The target was a bacterial toxin of the BrnT family.

Target sequence: MAIGFEWDERKRASNERKHGVDLLRAARIFEGEVLEAPDRRRDYGEPRFIAIGLVGDDCFVLVWTPRNGRRRLISAWKGGRDERQIHQDRVSGRNPRDG

Starting antibody Fv, with heavy and light chains each numbered sequentially: VH: QVQLQQSDAELVKPGASVKISCKASGYDFTKRILHWAKQKPEQGLEWIGYIYSKYDITKYNEKFKGKATLTADKSSSTAYMQLNSLTSEDSAVYFCKREGGNHWGQGTTLTVSS VL: DIQMTQSPASLSVSVGETVTITCRASENIKNRLAWYQQKQGKSPQLLVYAASNLADGVPSRFSGSGSGTQYSLKINSLQSEDFGSYYCQHNYKLPLTFGGGTRLEIK

Folding the sequences together gives this model.
């Protein structure tokens, strides 16, 4: 069962200006396996989550919050080498590390 | 220049807990995985786990789950490893090591003695 | 978990000799293997990464080779500063594991 997405078009446009990443393209990481963790960088007054995954050759980091049974997309950017590594390590003993 | 500076040697009694620190400098601490390893005098090296402090993501060797807890303080660029319920089997030198390159802490000797 | 079997456990050799240390992995690790040198009382130091690449500053008398499950570290024309312990480590899957080590002593 697929969980739906929701987003604000102004925030989508802002994210593309700031990070060069379309939120909806980044959300495609959920079509594959993702590593998720609570977003503890700040106290946002709401539960937020970080998801790390791949779309083609790109690694994305996506921040979302639960809303109305959907994932509300907040921000996204490209992950670096260590984010790729952490995604590859998401299940111990399963996936090779890039080295 | 990348440096990892570990806390001083510890002498503790069985059953206690200890918190070993690893202070990073010369790179962005939040952008690199930091590993921890154990070396007993008569044995080789064991990988304990790692932390990625940007998102507080940790991975543990199953052997050390419940024994070690990895945390980090981003504002001081310092990683911590807490070891609980110490026994003589925990007596070892503990190292932090940055992912990539040749960047090791100097080691912290832990002695657990009754 | 991937087991790393390292041999020999210890070795006594003379300066100028050639030494080979071997490391066998319990499964194919696709060249994701490092070699470390450790002097007594010091942290390990990287010699070789990805099976065959020399780390920065490592003398050319060191070389790594192998593939699949079998890997070797070779030291040509051993120098007095080469004594100490040597470890292999795979970086293929979690958990990361080390070989049991080789103690290299100069006669």
């Amino acid at each position: 069962m697929a969980i739906g997405f929701e987003w604000d078009e102004r925030k989508r446009a802002s994210n593309e200006r700031k990070h060069g990443v379309d939120l909806l393209r980044a959300a495609r990481i959920f079509e594959g396996e993702v590593l998720e963790a609570p977003d503890r960088r700040r106290d946002y007054g709401e539960p937020r989550f970080i998801a790390i995954g791949l779309v083609g050759d790109d690694c994305f980091v996506l921040v979302w919050t639960p809303r109305n049974g959907r994932r509300r997309l907040i921000s996204a950017w490209k992950g670096g080498r260590d984010e790729r590594q952490i995604h590859q390590d998401r299940v111990s003993g399963r996936n090779p590390r890039d080295g | 220049q990348v440096q990892l500076q570990q806390s001083d040697a510890e002498l503790v009694k069985p059953g206690a807990s200890v918190k070993i620190s690893c202070k990073a400098s010369g790179y962005d601490f939040t952008k690199r995985i930091l590993h921890w390893a154990k070396q007993k005098p008569e044995q080789g090296l064991e990988w304990i786990g790692y932390i990625y402090s940007k998102y507080d993501i940790t991975k543990y060797n199953e052997k050390f789950k419940g024994k070690a807890t990895l945390t980090a303080d981003k504002s001081s660029s310092t990683a911590y490893m807490q070891l609980n319920s110490l026994t003589s089997e925990d007596s070892a030198v503990y190292f932090c090591k940055r992912e990539g390159g040749n960047h090791w802490g100097q080691g912290t000797t832990l002695t657990v003695s009754s | 978990d991937i087991q790393m079997t390292q041999s020999p456990a210890s070795l006594s050799v003379s300066v100028g000799e050639t030494v080979t240390i071997t490391c066998r992995a319990s499964e194919n690790i696709k060249n994701r293997l490092a070699w470390y040198q450790q002097k007594q009382g010091k942290s390990p130091q990287l010699l070789v990464y990805a099976a065959s690449n020399l780390a920065d500053g490592v003398p050319s008398r060191f070389s790594g080779s192998g593939s699949g499950t079998q890997y070797s570290l070779k030291i040509n024309s051993l120098q007095s500063e080469d004594f100490g312990s040597y470890y292999c480590q795979h970086n293929y899957k979690l958990p990361l594991t080390f070989g049991g080590g080789t103690r290299l002593e100069i006669k």

All structures and binding effects described here were predicted by computation, and none was measured.

The first candidate combined heavy Y52M, light Y92V and light L94D. Heavy Y52 had rested on target D82, E83 and I86, while light Y92 and L94 made backbone hydrogen bonds to target R97 and G93, respectively. The substitutions were predicted to destabilize the complex. The antibody bound differently: heavy M52 kept only target I86, light V92 had no steady partner, and a salt bridge from light D94 to target R90 apparently did not compensate.

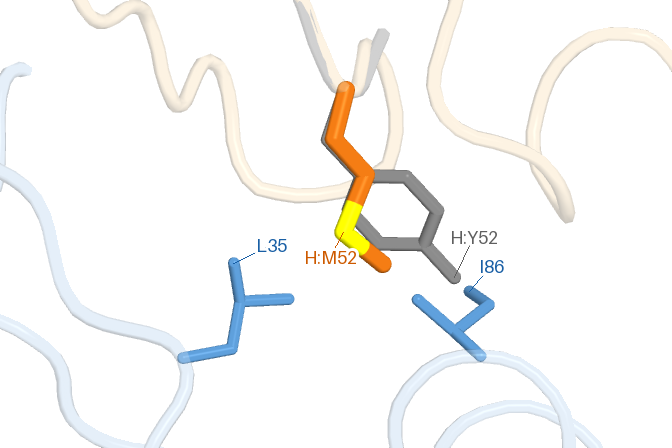
Heavy Y52M near target L35 and I86, with the old binder laid onto the new pose (old side chain gray, new one orange, target residues blue). Each close-up shows one of several predicted models, with close polar atoms joined by dashes; the description keeps to bonds found in a majority of the models.

Heavy I33T, Y55F and D56G came next. Heavy I33 had lain against the target helix at D82, Q85 and I86, heavy Y55 against strand residues I50, I52, V61 and W77, and heavy D56 had grazed target R40. The prediction was a large destabilization. No reliable pose emerged, so the contacts could not explain it.

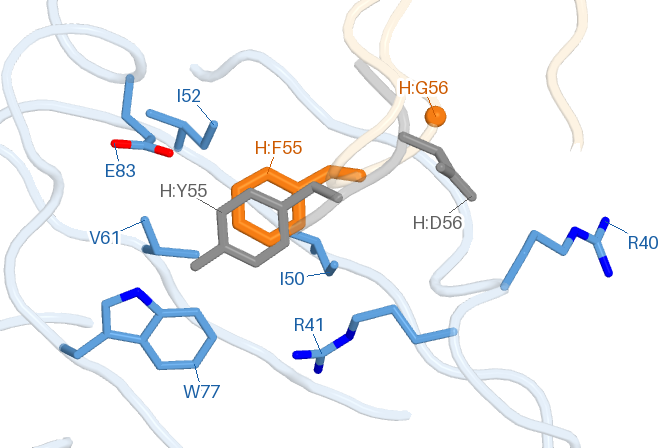
Heavy Y55F and D56G with target R40, I50, V61 and W77.

Another candidate joined heavy Y55W to light Y92H and L96E. Heavy Y55 had hydrogen-bonded to target W77, light Y92 had leaned on target P96, and light L96 had brushed target R97. This set was predicted to destabilize the complex severely. The antibody could not be placed with confidence, leaving the cause open.

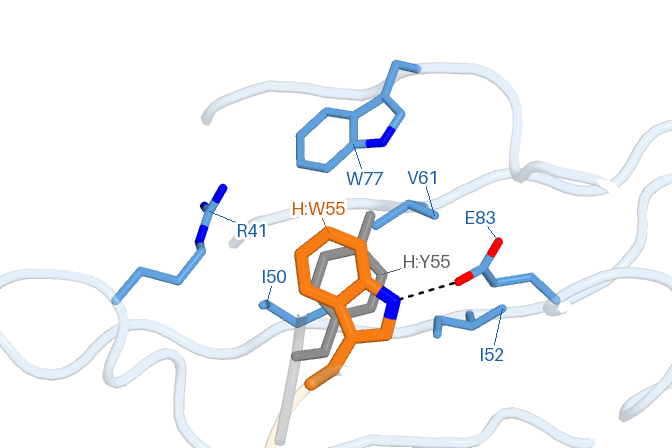
Heavy Y55W among target I50, I52, V61 and W77.

Heavy D56F, heavy E99N and light Y92L were then tried, still on the starting design. Heavy D56 had scarcely reached target R40, while target R97 had formed a salt bridge with heavy E99 and a backbone hydrogen bond with light Y92. Together they were predicted to stabilize the complex, and this candidate became the working design. In a shifted pose, heavy F56 lay against target R40 and heavy N99 hydrogen-bonded to target D82 and Q85, although the light chain lost its backbone bonds to target G93 and R97. A neutral amide plausibly suited the acidic D82 better than a carboxylate, but no substitution was tested alone.

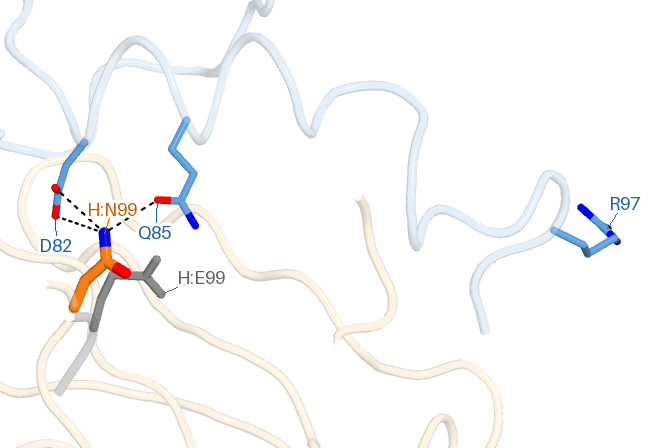
Heavy E99N with target D82, Q85 and R97.

The next candidate carried heavy Y52K, K54R and Y55N. Both tyrosines had hydrogen-bonded to target E83 and touched I86, while the lysine had only skimmed target R41, W77 and E83. Strong destabilization was predicted. There was no dependable pose, though removing the rings may have cost nonpolar packing.

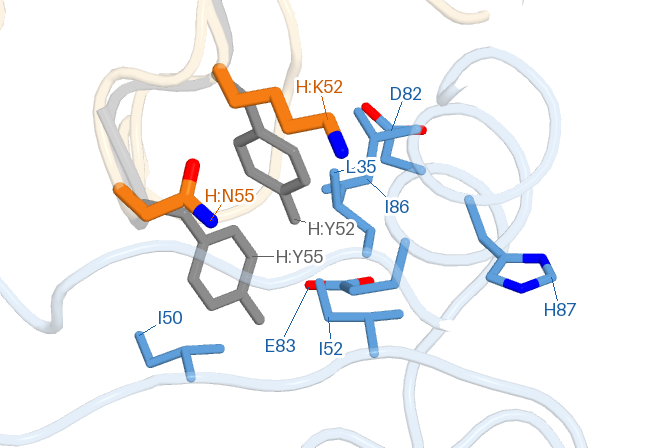
Heavy Y55N and Y52K, laid onto the earlier pose, near target I50, I52, E83 and I86.

Light L94M was tested alone, replacing a leucine that sat against target D89 and S92. It was predicted to destabilize the complex. The methionine kept only D89, and the pose moved. Heavy Y55 regained target W77, but heavy Y50 lost target D89 and heavy I33 lost target Q85, suggesting a looser hold on the helix.

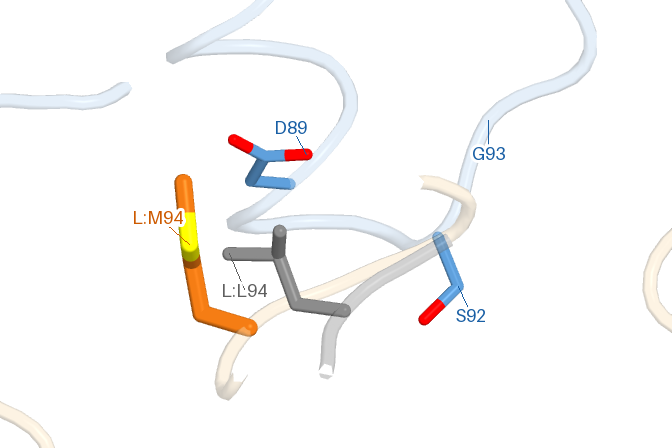
Light L94M beside target D89, S92 and G93.

Heavy I33D, heavy N99Y and light L94K followed. Both heavy residues had engaged target D82 and Q85, and the light leucine had met target D89 and S92. The complex was predicted to be far less stable. No trustworthy pose was found, but an aspartate placed beside target D82 could have been repelled.

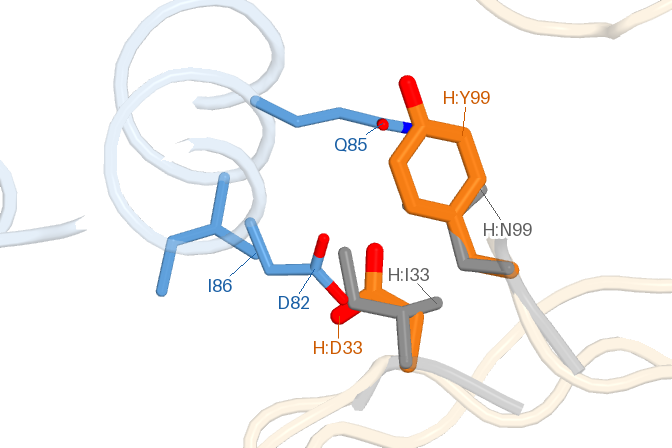
Heavy N99Y and I33D, laid onto the earlier pose, with target D82, Q85 and I86.

A further candidate combined heavy I33Y, heavy K59R and light L94Y. Heavy I33 had made a backbone hydrogen bond to target D82, and the other two had rested on target D89. These substitutions were predicted to destabilize the complex greatly. In a different pose, heavy Y33 kept only target I86, and heavy R59 and light Y94 made glancing contacts. The larger side chains may not have fitted along the helix.

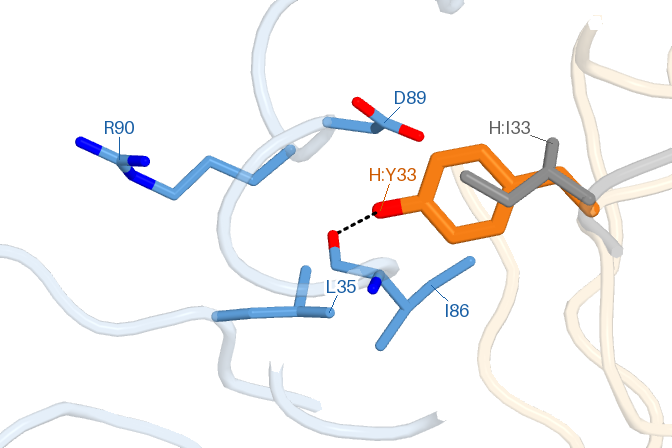
Heavy I33Y near target L35, I86, D89 and R90, with the old binder laid onto the new pose.

Heavy I33Y was also tried with heavy Y50L and F56Y. Heavy I33 and Y50 had shared target I86, Y50 had hydrogen-bonded to target D89, and heavy F56 had covered target R40. A large loss of stability was predicted. Without a credible pose the cause stayed unclear, though the recurring tyrosine at heavy 33 was a suspect.

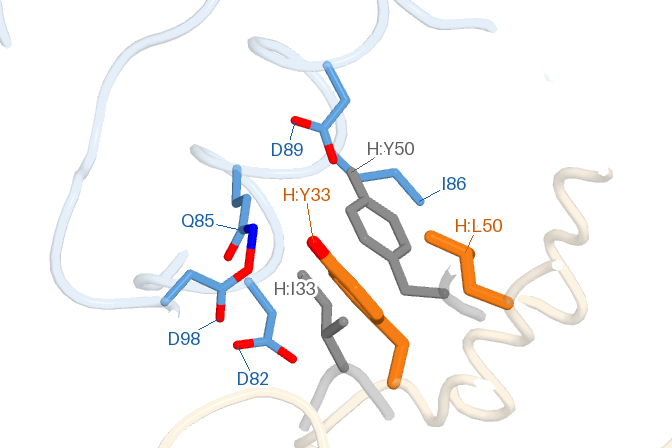
Heavy I33Y and Y50L with target D82, Q85, I86 and D89.

Heavy I33G, on its own, removed the side chain that lay across target D82, Q85 and I86. This was predicted to destabilize the complex sharply. Glycine hardly reached I86, and as the pose shifted, heavy Y50 lost target D89 and heavy Y55 lost target I86. Aliphatic bulk here probably seated the helix for neighboring contacts too.

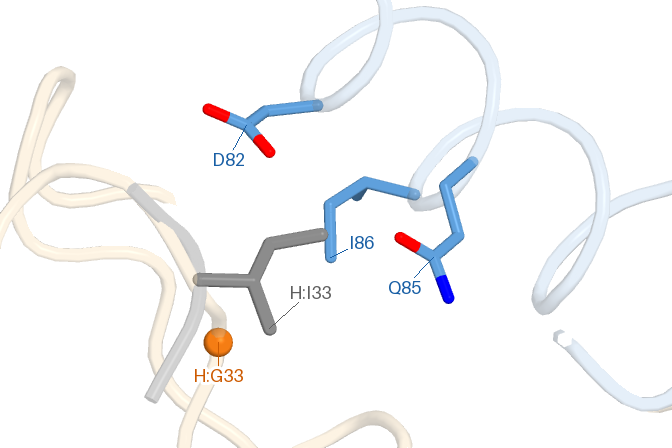
Heavy I33G facing target D82, Q85 and I86.

Heavy Y52F took the hydroxyl off a ring that touched target D82, E83 and I86 and hydrogen-bonded to E83. The substitution was predicted to stabilize the complex and entered the working design. Phenylalanine kept the packing without the hydrogen bond. The ring therefore seemed to be what mattered, and the hydroxyl may have cost more to strip of water than its bond repaid.

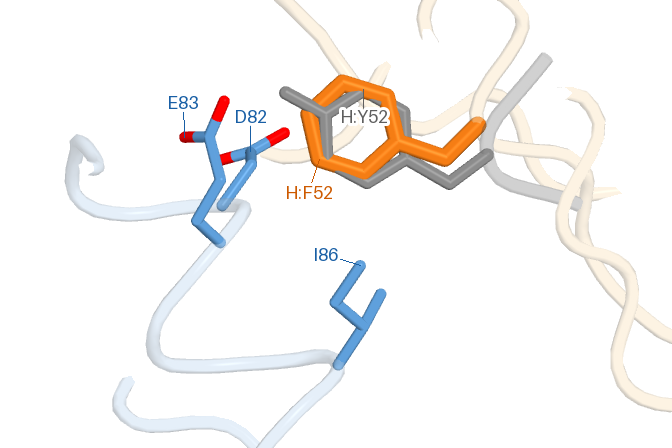
Heavy Y52F against target D82, E83 and I86.

Next came heavy R32Y, Y55Q and I57L. The arginine had formed a salt bridge with target D82, the tyrosine had hydrogen-bonded to target W77 and E83, and the isoleucine had touched target A37. The predicted destabilization was large. Heavy Y32 only grazed D82, heavy Q55 stayed on target I50, V61 and W77 without hydrogen bonds, and heavy L57 moved to target I86. Losing the salt bridge and the ring at heavy 55 were both plausible causes.

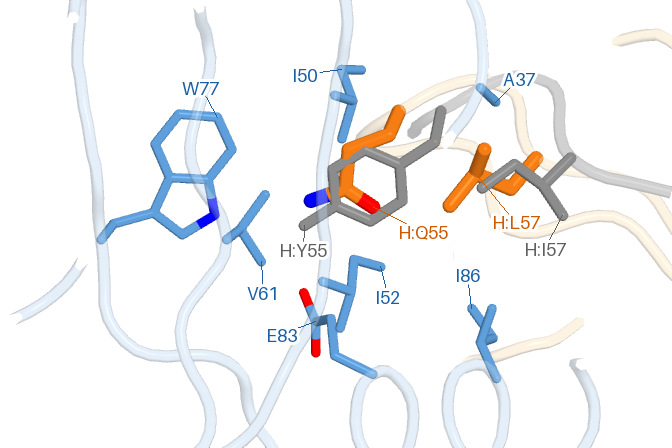
Heavy Y55Q and I57L with target A37, I50, V61, W77 and I86.

Heavy Y55F was then isolated. The tyrosine had nestled against target I50, V61, W77 and E83, hydrogen-bonding to the last two. Predicted stability was essentially unchanged, and the working design kept tyrosine. In a shifted pose, phenylalanine gave up E83 and the hydrogen bonds but added target R41 and I52, so wider packing may have offset the loss. This also hinted that heavy I33T or D56G had driven the second candidate's result.

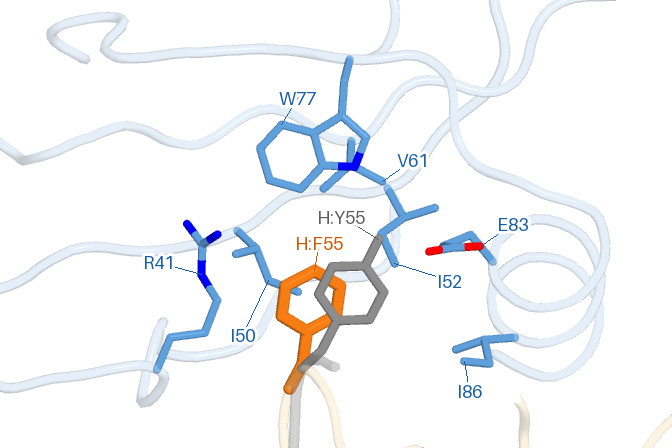
Heavy Y55F among target R41, I50, I52, V61 and W77.

Heavy H35Y was combined with light R32W and L94D. Heavy H35 had brushed target Q85, light R32 had no lasting contact by then, and light L94 had rested on target D89. The trio was predicted to destabilize the complex. Heavy Y35 hydrogen-bonded to Q85, light W32 met target R94, and light D94 bonded to target N95. However, D94 also sat close to the acidic D89, and this repulsion, with lost helix packing by heavy I33 and Y50, may have outweighed the gains.

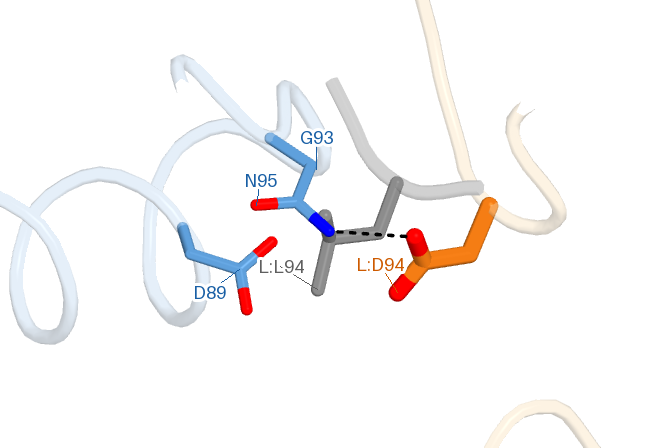
Light L94D near target D89, G93 and N95.

Another candidate brought together heavy I33L, heavy G101P and light L94M. Heavy I33 had spanned target D82, Q85 and I86, heavy G101 had no steady partner, and light L94 had touched target D89. The set was predicted to stabilize the complex and was carried into the working design. With the pose shifted, heavy L33 kept D82 and I86. Target D89 lost heavy Y50 but gained a backbone hydrogen bond from light M94 and a salt bridge from heavy K59. Light L94M alone had been unfavorable earlier, so context probably mattered, and proline may have stiffened its loop, but no single substitution could be credited.

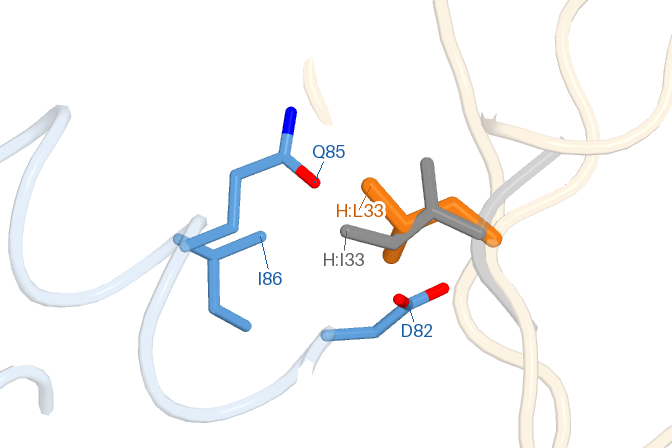
Heavy I33L with target D82, Q85 and I86.

Heavy R32I, heavy F56N and light N91W were tested together. Heavy R32 had paired with target D82, heavy F56 had lain on target R40 and R41, and light N91 had made no steady contact. They were predicted to destabilize the complex. Heavy I32 scarcely reached D82, heavy N99 lost its packing there, and neither heavy N56 nor light W91 engaged the target. The missing salt bridge and ring were the likely reasons.

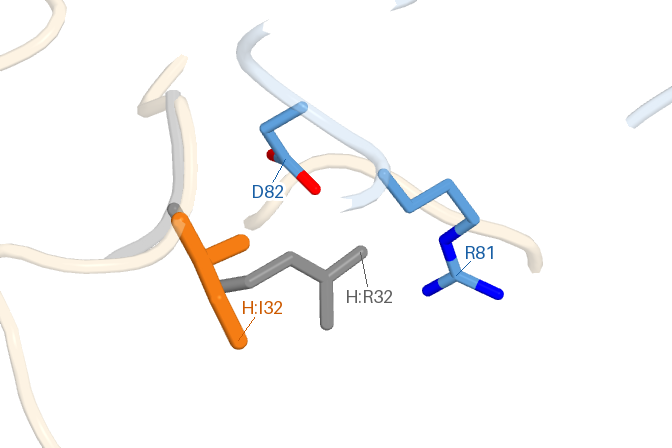
Heavy R32I beside target R81 and D82.

The best design overall carried heavy I33L, Y52F, D56F, E99N and G101P with light Y92L and L94M. Its interface was modelled with confidence, and its complex was predicted to be far more stable than the starting one.

Final sequence: VH: QVQLQQSDAELVKPGASVKISCKASGYDFTKRLLHWAKQKPEQGLEWIGYIFSKYFITKYNEKFKGKATLTADKSSSTAYMQLNSLTSEDSAVYFCKRNGPNHWGQGTTLTVSS VL: DIQMTQSPASLSVSVGETVTITCRASENIKNRLAWYQQKQGKSPQLLVYAASNLADGVPSRFSGSGSGTQYSLKINSLQSEDFGSYYCQHNLKMPLTFGGGTRLEIK

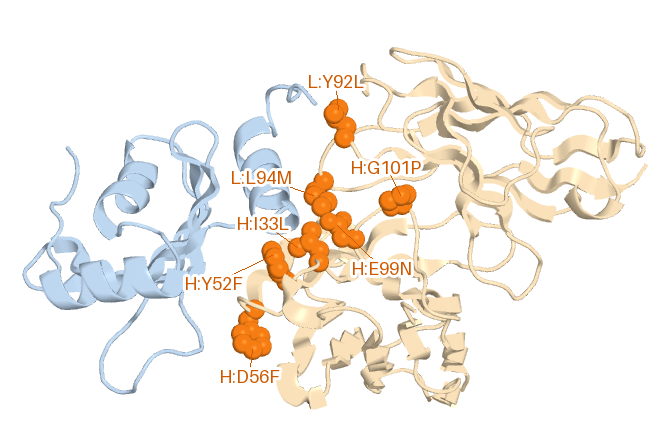
The whole final complex, with the target pale blue, the binder pale orange and side chains that differ from the start as orange spheres.

The predictions favored a binder that held the target helix from D82 to D89, mainly through the heavy chain. Around target D82, Q85 and I86, that meant arginine at heavy 32, leucine or isoleucine at heavy 33, phenylalanine at heavy 52 and a neutral amide at heavy 99, with heavy Y50 and I57 also covering I86. Target D89 was met by heavy K59 and light M94. The target's nonpolar patch of I50, V61 and W77 suited tyrosine or phenylalanine at heavy 55, and target R40 and R41 accommodated phenylalanine at heavy 56. The clearest thing to avoid was glycine at heavy 33. On the weaker evidence of combined substitutions, the predictions also disfavored polar or aromatic residues there, tryptophan or an amide at heavy 55, loss of the heavy 32 arginine, and a charge at light 94.